Engineer: The target is a WYL domain-containing protein from Actinomycetes.

Target sequence: MNTWPCQAEVILDRPAHEVIPYVRDGLVEALDSSRSRLQLGAWSWAGLAATLARWDADIEVVSPAELRAAFADLADRAKRAAGSGPAVRPLGE

Starting binder sequence: SERRRAAARLLEAARGYPRARRILQLAIVLDYQPGADEEATAEAFFEQLDAESPEQREADRRLFERLLQLVSRGDFDGAFRAVEEHSRQ

Backbone model:
Amino acid sequence: MNTWPCQAEVILDRPAHEVIPYVRDGLVEALDSSRSRLQLGAWSWAGLAATLARWDADIEVVSPAELRAAFADLADRAKRAAGSGPAVRPLGE
Amino acid sequence: SERRRAAARLLEAARGYPRARRILQLAIVLDYQPGADEEATAEAFFEQLDAESPEQREADRRLFERLLQLVSRGDFDGAFRAVEEHSRQ
């Protein structure tokens, strides 16, 4: 049995042959020539979202809602990192 | 399709053989993607599949080559027997 507490199913917009080497504790299935279905887990939803974001490809979350929420949180953080806020003082004093 | 469902059942049947099951997944993926660079994909896969010995590495690669042939011709009973045989060694 997989020991990860957070388990999800997603569709990743990448061919399965590009993905299968790097999914050690999960299941990778080719949906078609360009998309993969993944079943995998992680210790946290934020960690799982980050792991999946490593692929520069669109992701559809089939389940669960907690992963969708983690992606929404990640999107908010990424938008802020992209420079939406005012300039900050230099580090130090 | 019936072929996809048979492959899914085979993967479920192989869940007690986790190492061979990963190799079976590779064979099923490559069977479905005939345009994929089989050699490069397998090289990347086996680099990540850490073998404990040269003998294990050889057995794993023999299994992959055999499974690819069996899966490509729809011989899922033969594929399961190959998984079992590999796991006894």

Analyst: Every structure and binding outcome here is a computer prediction, not a measurement.

Engineer: The first mutant changes the binder's Arg21 to Gln, Ala44 to Val and Phe45 to Trp. Is binding stronger or weaker?

Analyst: Much weaker, as predicted. Gln21 loses a faint touch on target Leu27. In helix 3, Val44 adds target Tyr22 to its Pro21 contact, and Trp45 covers target Ile20 and Pro21 as Phe did. Elsewhere, binder Arg4 loses its salt bridge to target Glu29. The bulkier side chains may shift the binder, but no one mutation can be blamed.

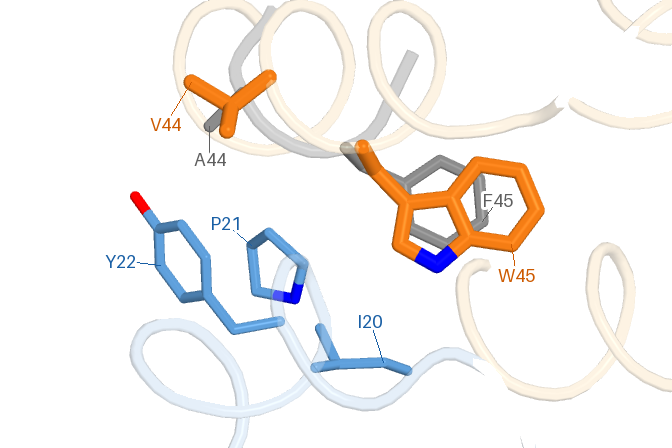
Phe45 to Trp and Ala44 to Val beside target Ile20, Pro21 and Tyr22, with old side chains gray, new ones orange and target residues blue. Each close-up shows one of several predicted models, with close polar atoms joined by dashes; some don't hold up in repeat predictions, and the text doesn't count them.

Engineer: Do Leu11 to Lys, Leu26 to Val and Thr41 to Gly together improve binding?

Analyst: No, predicted binding is far worse, with no reliable bound arrangement. Originally Leu11 has no stable target contact, Leu26 grazes target Ile20, and Thr41 rests on target His17. Glycine removes that side chain and can loosen a helix, while replacing the leucines may disturb the binder's own packing. Any of these could contribute.

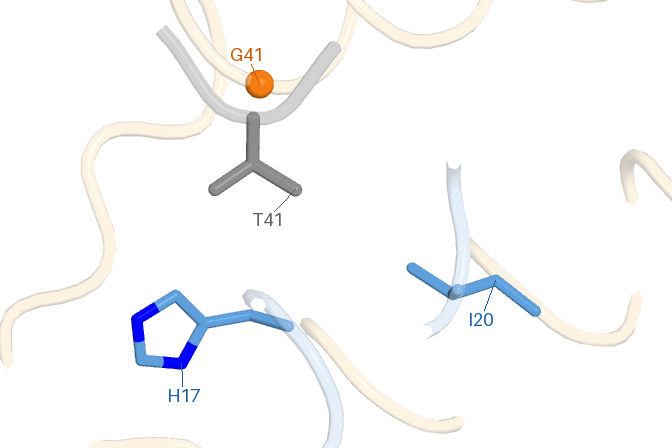
Thr41 to Gly near target His17 and Ile20, with the mutant overlaid on the earlier design's pose.

Engineer: I'm curious whether Arg4 to Ala, Leu11 to Phe and Ala44 to Leu leave the target held more firmly.

Analyst: No, less firmly in the prediction. Ala4 gives up the salt bridge to target Glu29 and a hydrogen bond to the target's Ala30 backbone. Phe11 reaches target Leu27, and Leu44 touches target Tyr22 as well as Pro21. The added hydrophobic contact may not repay the lost polar bonds, though the mutations aren't separated.

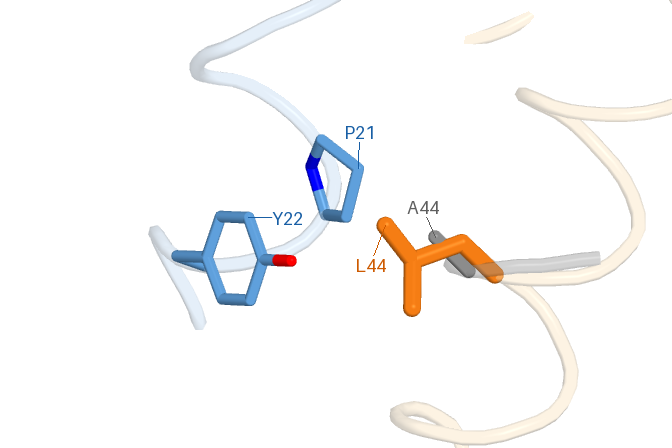
Ala44 to Leu beside target Pro21 and Tyr22.

Engineer: Is Glu84 to Arg likely to make the binder stickier?

Analyst: No, stickiness is predicted to be about unchanged. Position 84, in helix 5, makes no lasting target contact with either side chain, which probably explains why reversing its charge matters so little.

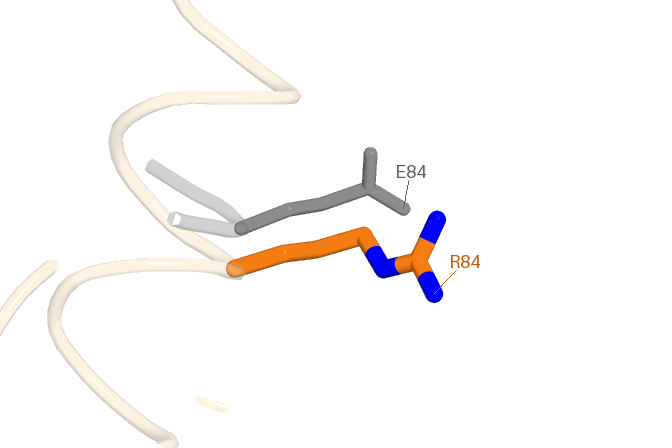
Glu84 to Arg, with no target residue near enough to be drawn.

Engineer: What does Leu26 to Phe do to binding strength?

Analyst: Predicted strength decreases. In helix 2, the ring leans on target Ile20, which leucine only brushes. But binder Arg22 moves a hydrogen bond from the target's Ile20 backbone to that of Pro21, and binder Gln33 loses one to the target's Ala16 backbone. The ring may be too bulky to let its neighbors settle.

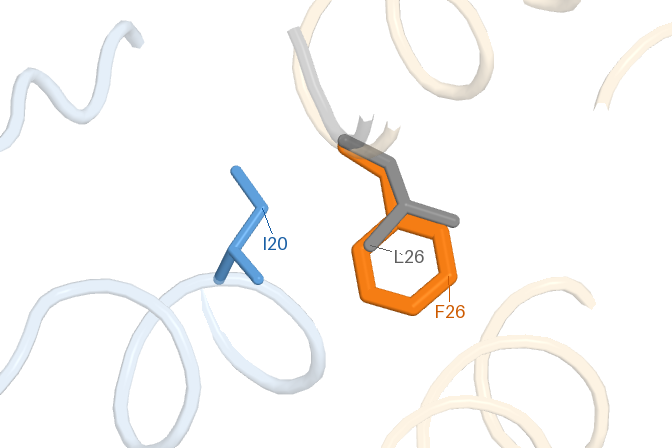
Leu26 to Phe beside target Ile20.

Engineer: If the Arg21 to Lys mutant were built, would it beat the working design?

Analyst: Probably not; they are predicted to be even, so the starting sequence remains the working design. Both side chains are long and positive, and both only skim target Leu27 from helix 2.

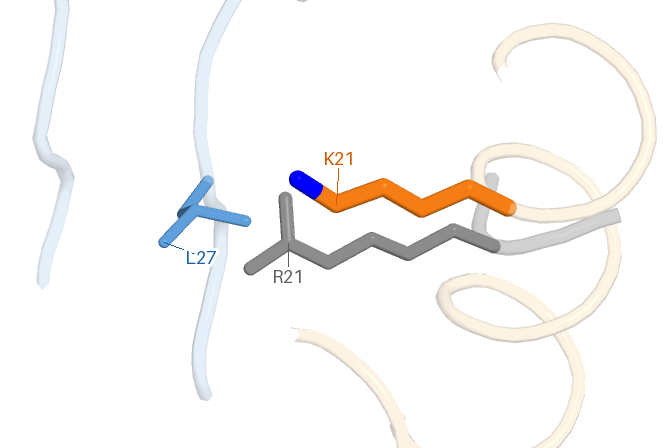
Arg21 to Lys beside target Leu27.

Engineer: Stronger or weaker with Gln25 to Asn?

Analyst: Stronger in the prediction, and this becomes the working design. Like glutamine, Asn25 lies against target Ile20 and Leu27 and hydrogen-bonds to the target's Val28 backbone. The gains are around it: binder Arg21, Leu26 and Val29 now pack against target Leu27, Ile20 and Val28, respectively, although binder Arg22 loses its bond to Ile20. Asparagine offers the same amide on a side chain one carbon shorter, which plausibly draws helix 2 closer.

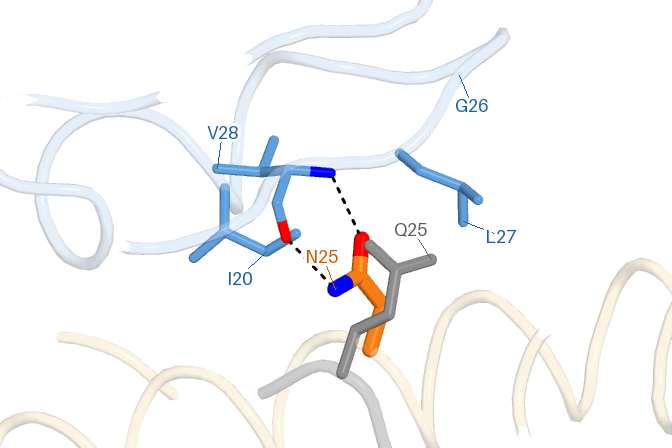
Gln25 to Asn among target Ile20, Gly26, Leu27 and Val28.

Engineer: Does Ala44 to Pro make it bind better?

Analyst: No, predicted binding stays about the same, so alanine stays. Both residues sit against target Pro21, and binder Val29 picks up target Ile20. Proline often disrupts helices, but this compact side chain seems tolerated here.

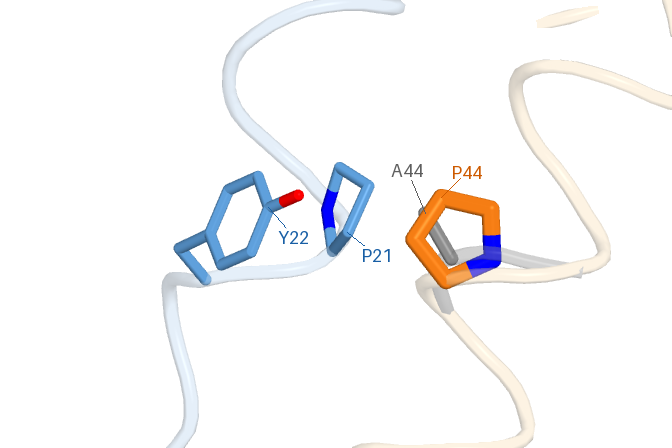
Ala44 to Pro beside target Pro21 and Tyr22.

Engineer: Would Ala8 to Arg, Tyr32 to Ala and Phe76 to Tyr grip the target more firmly than the working design does?

Analyst: Yes, the predicted grip is firmer, and all three are carried forward. Ala8 has no steady contact, whereas Arg8 reaches from helix 1 to form a salt bridge with target Glu29, despite lying near the target's positive Arg37. Binder Arg4 also packs against that glutamate now. Ala32 gives up tyrosine's hydrogen bond to the target's Leu31 backbone and most of its contact with Ala30. Position 76 stays off the interface. The new charge pair is an appealing explanation, but no mutant isolates it.

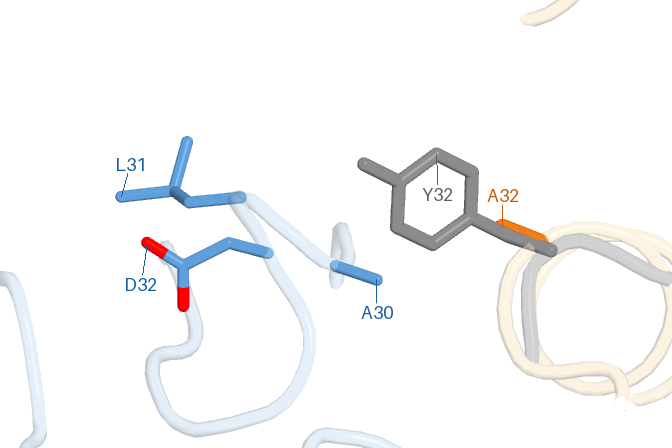
Tyr32 to Ala beside target Ala30, Leu31 and Asp32.

Engineer: Are Gln33 to Leu, Ala44 to Asn and Gln48 to Asn likely to make it stickier?

Analyst: No, the prediction is about level. From a binder loop, Gln33 hydrogen-bonds to the target backbone at Ala16, His17 and Asp32, and to the His17 side chain. Leucine can't make those bonds but nestles against target Ala16, His17 and Ala30, perhaps compensating. Asn44 still meets target Pro21, while Asn48 keeps target Tyr22 and lets go of Pro21.

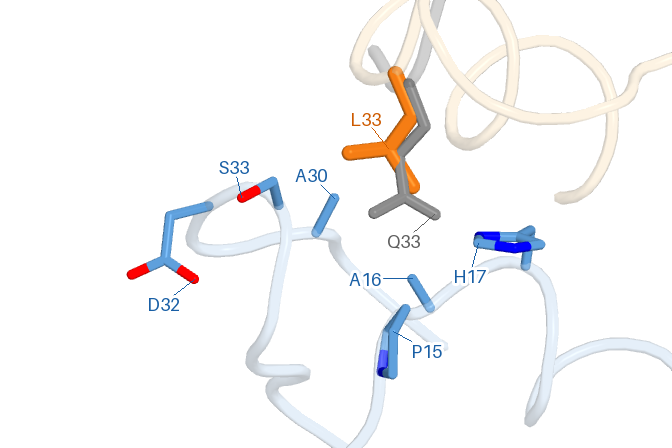
Gln33 to Leu among target Pro15, Ala16, His17, Ala30, Asp32 and Ser33.

Engineer: What is the impact of Gln33 to Glu?

Analyst: Predicted binding strength is essentially unaffected. Glutamate has nearly glutamine's shape and keeps the hydrogen bonds to target Ala16 and His17. It loses the one to the target's Asp32 backbone, perhaps because it lacks the amide donor, at no evident cost.

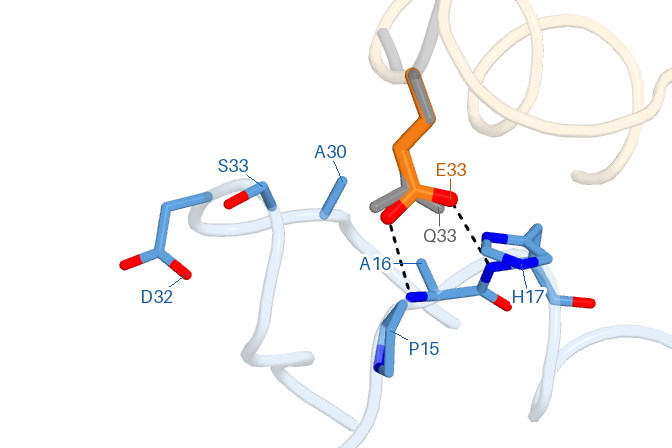
Gln33 to Glu among target Pro15, Ala16, His17, Ala30, Asp32 and Ser33.

Engineer: Would an Arg21 to Ile mutant outdo the working design?

Analyst: Probably not; the prediction has them even. Isoleucine rests on target Leu27 as arginine does, suggesting the contact needs carbon atoms rather than charge. Binder Asn25 gains packing on target Val28, while binder Gln48 slips off target Pro21.

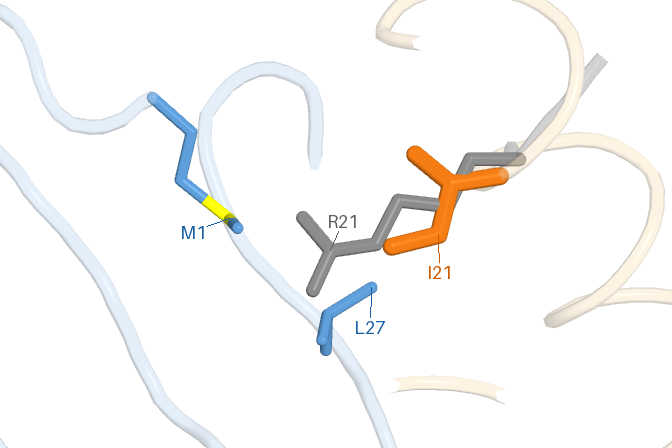
Arg21 to Ile near target Met1 and Leu27.

Engineer: And Arg21 to Trp: stronger or weaker?

Analyst: Neither; predicted binding is about equal. The large ring spreads over target Gly26 as well as Leu27, but binder Asn25 loses contact with target Leu27, and binder Val29 with target His17. The gains and losses may cancel.

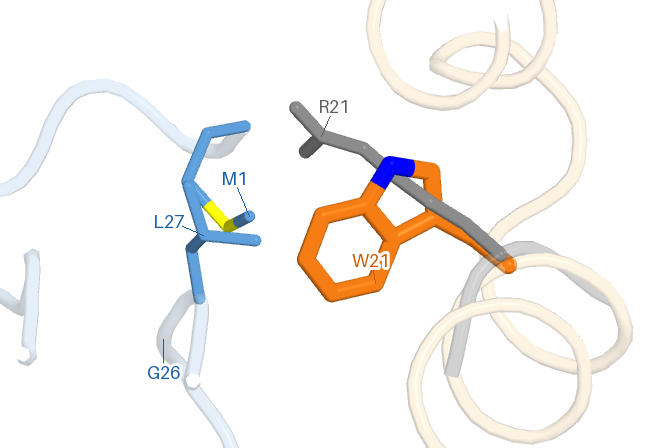
Arg21 to Trp near target Met1, Gly26 and Leu27.

Engineer: Does Gln48 to Asn alone improve binding?

Analyst: No, it's predicted to stay much the same. The shorter amide keeps target Tyr22 and trades packing on target Pro21 for a hydrogen bond to its backbone, while binder Leu11 loses touch with target Leu27. The shortening that helps at position 25 brings no benefit here.

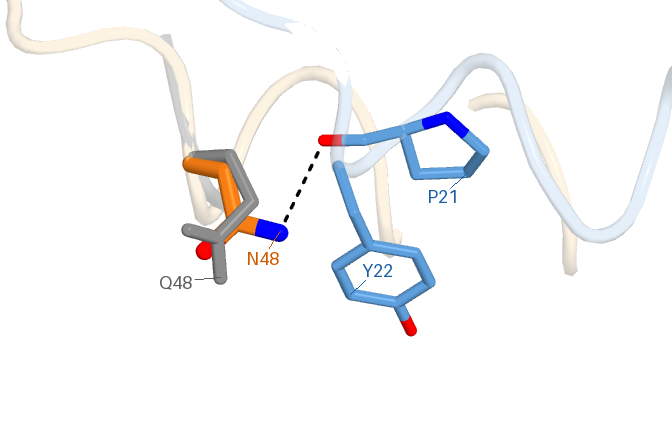
Gln48 to Asn beside target Pro21 and Tyr22.

Engineer: I wonder whether Arg4 to Gln, Arg21 to Lys and Phe45 to Arg hold the target more firmly.

Analyst: No, far less firmly by prediction, and no convincing complex emerges. Gln4 lacks the charge for arginine's salt bridge with target Glu29, and Arg45 puts a charge where phenylalanine covers the nonpolar target Ile20 and Pro21. Lys21 makes little difference on the starting design, so the other two are likelier causes, though their shares are unknown.

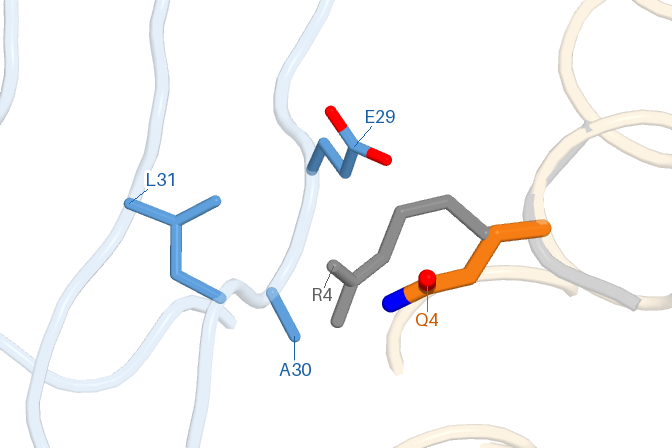
Arg4 to Gln near target Glu29, Ala30 and Leu31, with the mutant overlaid on the earlier design's pose.

Engineer: Is Gln33 to Thr likely to be stickier?

Analyst: No, it's expected to be about as sticky. The short threonine loses glutamine's hydrogen bonds and only grazes target His17 and Ala30. The contacts don't explain why that costs so little. It does suggest those bonds are dispensable, so Leu33 may have had little to compensate for.

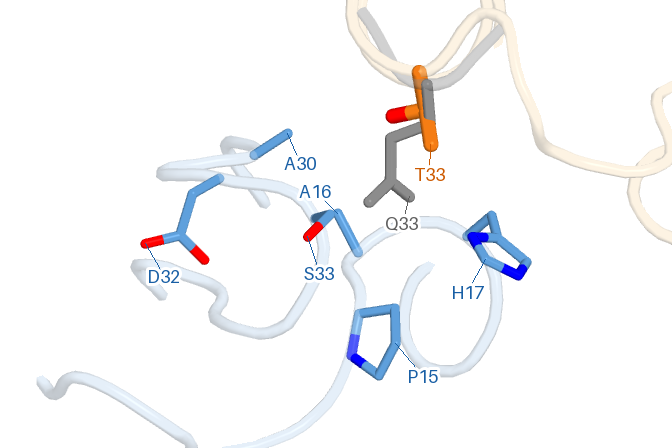
Gln33 to Thr among target Pro15, Ala16, His17, Ala30, Asp32 and Ser33.

Engineer: How do Arg8 to Gln, Ala36 to Phe and Gln48 to Tyr affect binding strength?

Analyst: They lower it in the prediction. Gln8 loses the salt bridge and hardly reaches target Glu29. Phe36, in the loop, meets target His17 as alanine does, and Tyr48 keeps target Tyr22 but not Pro21. Binder Arg4 also loses its hydrogen bond to the target's Leu31 backbone, and binder Val29 leaves target His17. The result fits a useful role for Arg8, but crowding by either new ring could also be responsible.

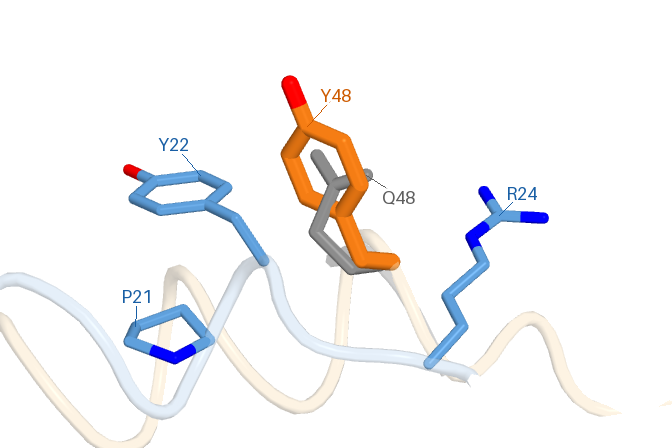
Gln48 to Tyr near target Pro21, Tyr22 and Arg24.

Engineer: Which design comes out best?

Analyst: The one carrying Gln25 to Asn, Ala8 to Arg, Tyr32 to Ala and Phe76 to Tyr. It is predicted to bind far better than the start, with a confidently modelled interface.

Final sequence: SERRRAARRLLEAARGYPRARRILNLAIVLDAQPGADEEATAEAFFEQLDAESPEQREADRRLFERLLQLVSRGDYDGAFRAVEEHSRQ

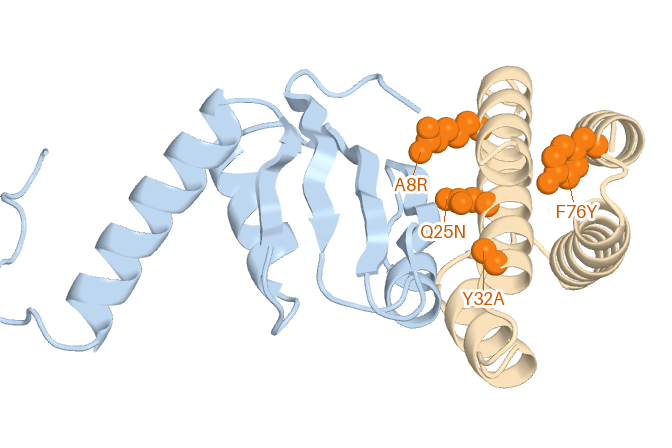
The whole final complex, with the target pale blue, the binder pale orange and side chains that differ from the start as orange spheres.

Engineer: So what does this target want from a binder?

Analyst: The predictions favor a close-fitting helix 2, with a short amide at binder position 25 bonding to the target's Val28 backbone. Around it, modest hydrophobic residues, Leu26 and Val29, cover target Ile20 and its neighbors. They also favor arginines at binder positions 4 and 8 facing target Glu29, Phe45 over target Ile20 and Pro21, and Thr41 against target His17, although that evidence comes from combined mutations.

Binder positions 21 and 33 accept varied side chains, and 44 and 48 tolerate some compact replacements, without predicted gain. Avoid phenylalanine at 26, and be wary of removing the positive charges near target Glu29, putting charge or extra bulk at 45, or combining Gly41 with replacements for Leu11 and Leu26. In these predictions, a larger side chain touching more of the target is no guarantee of tighter binding.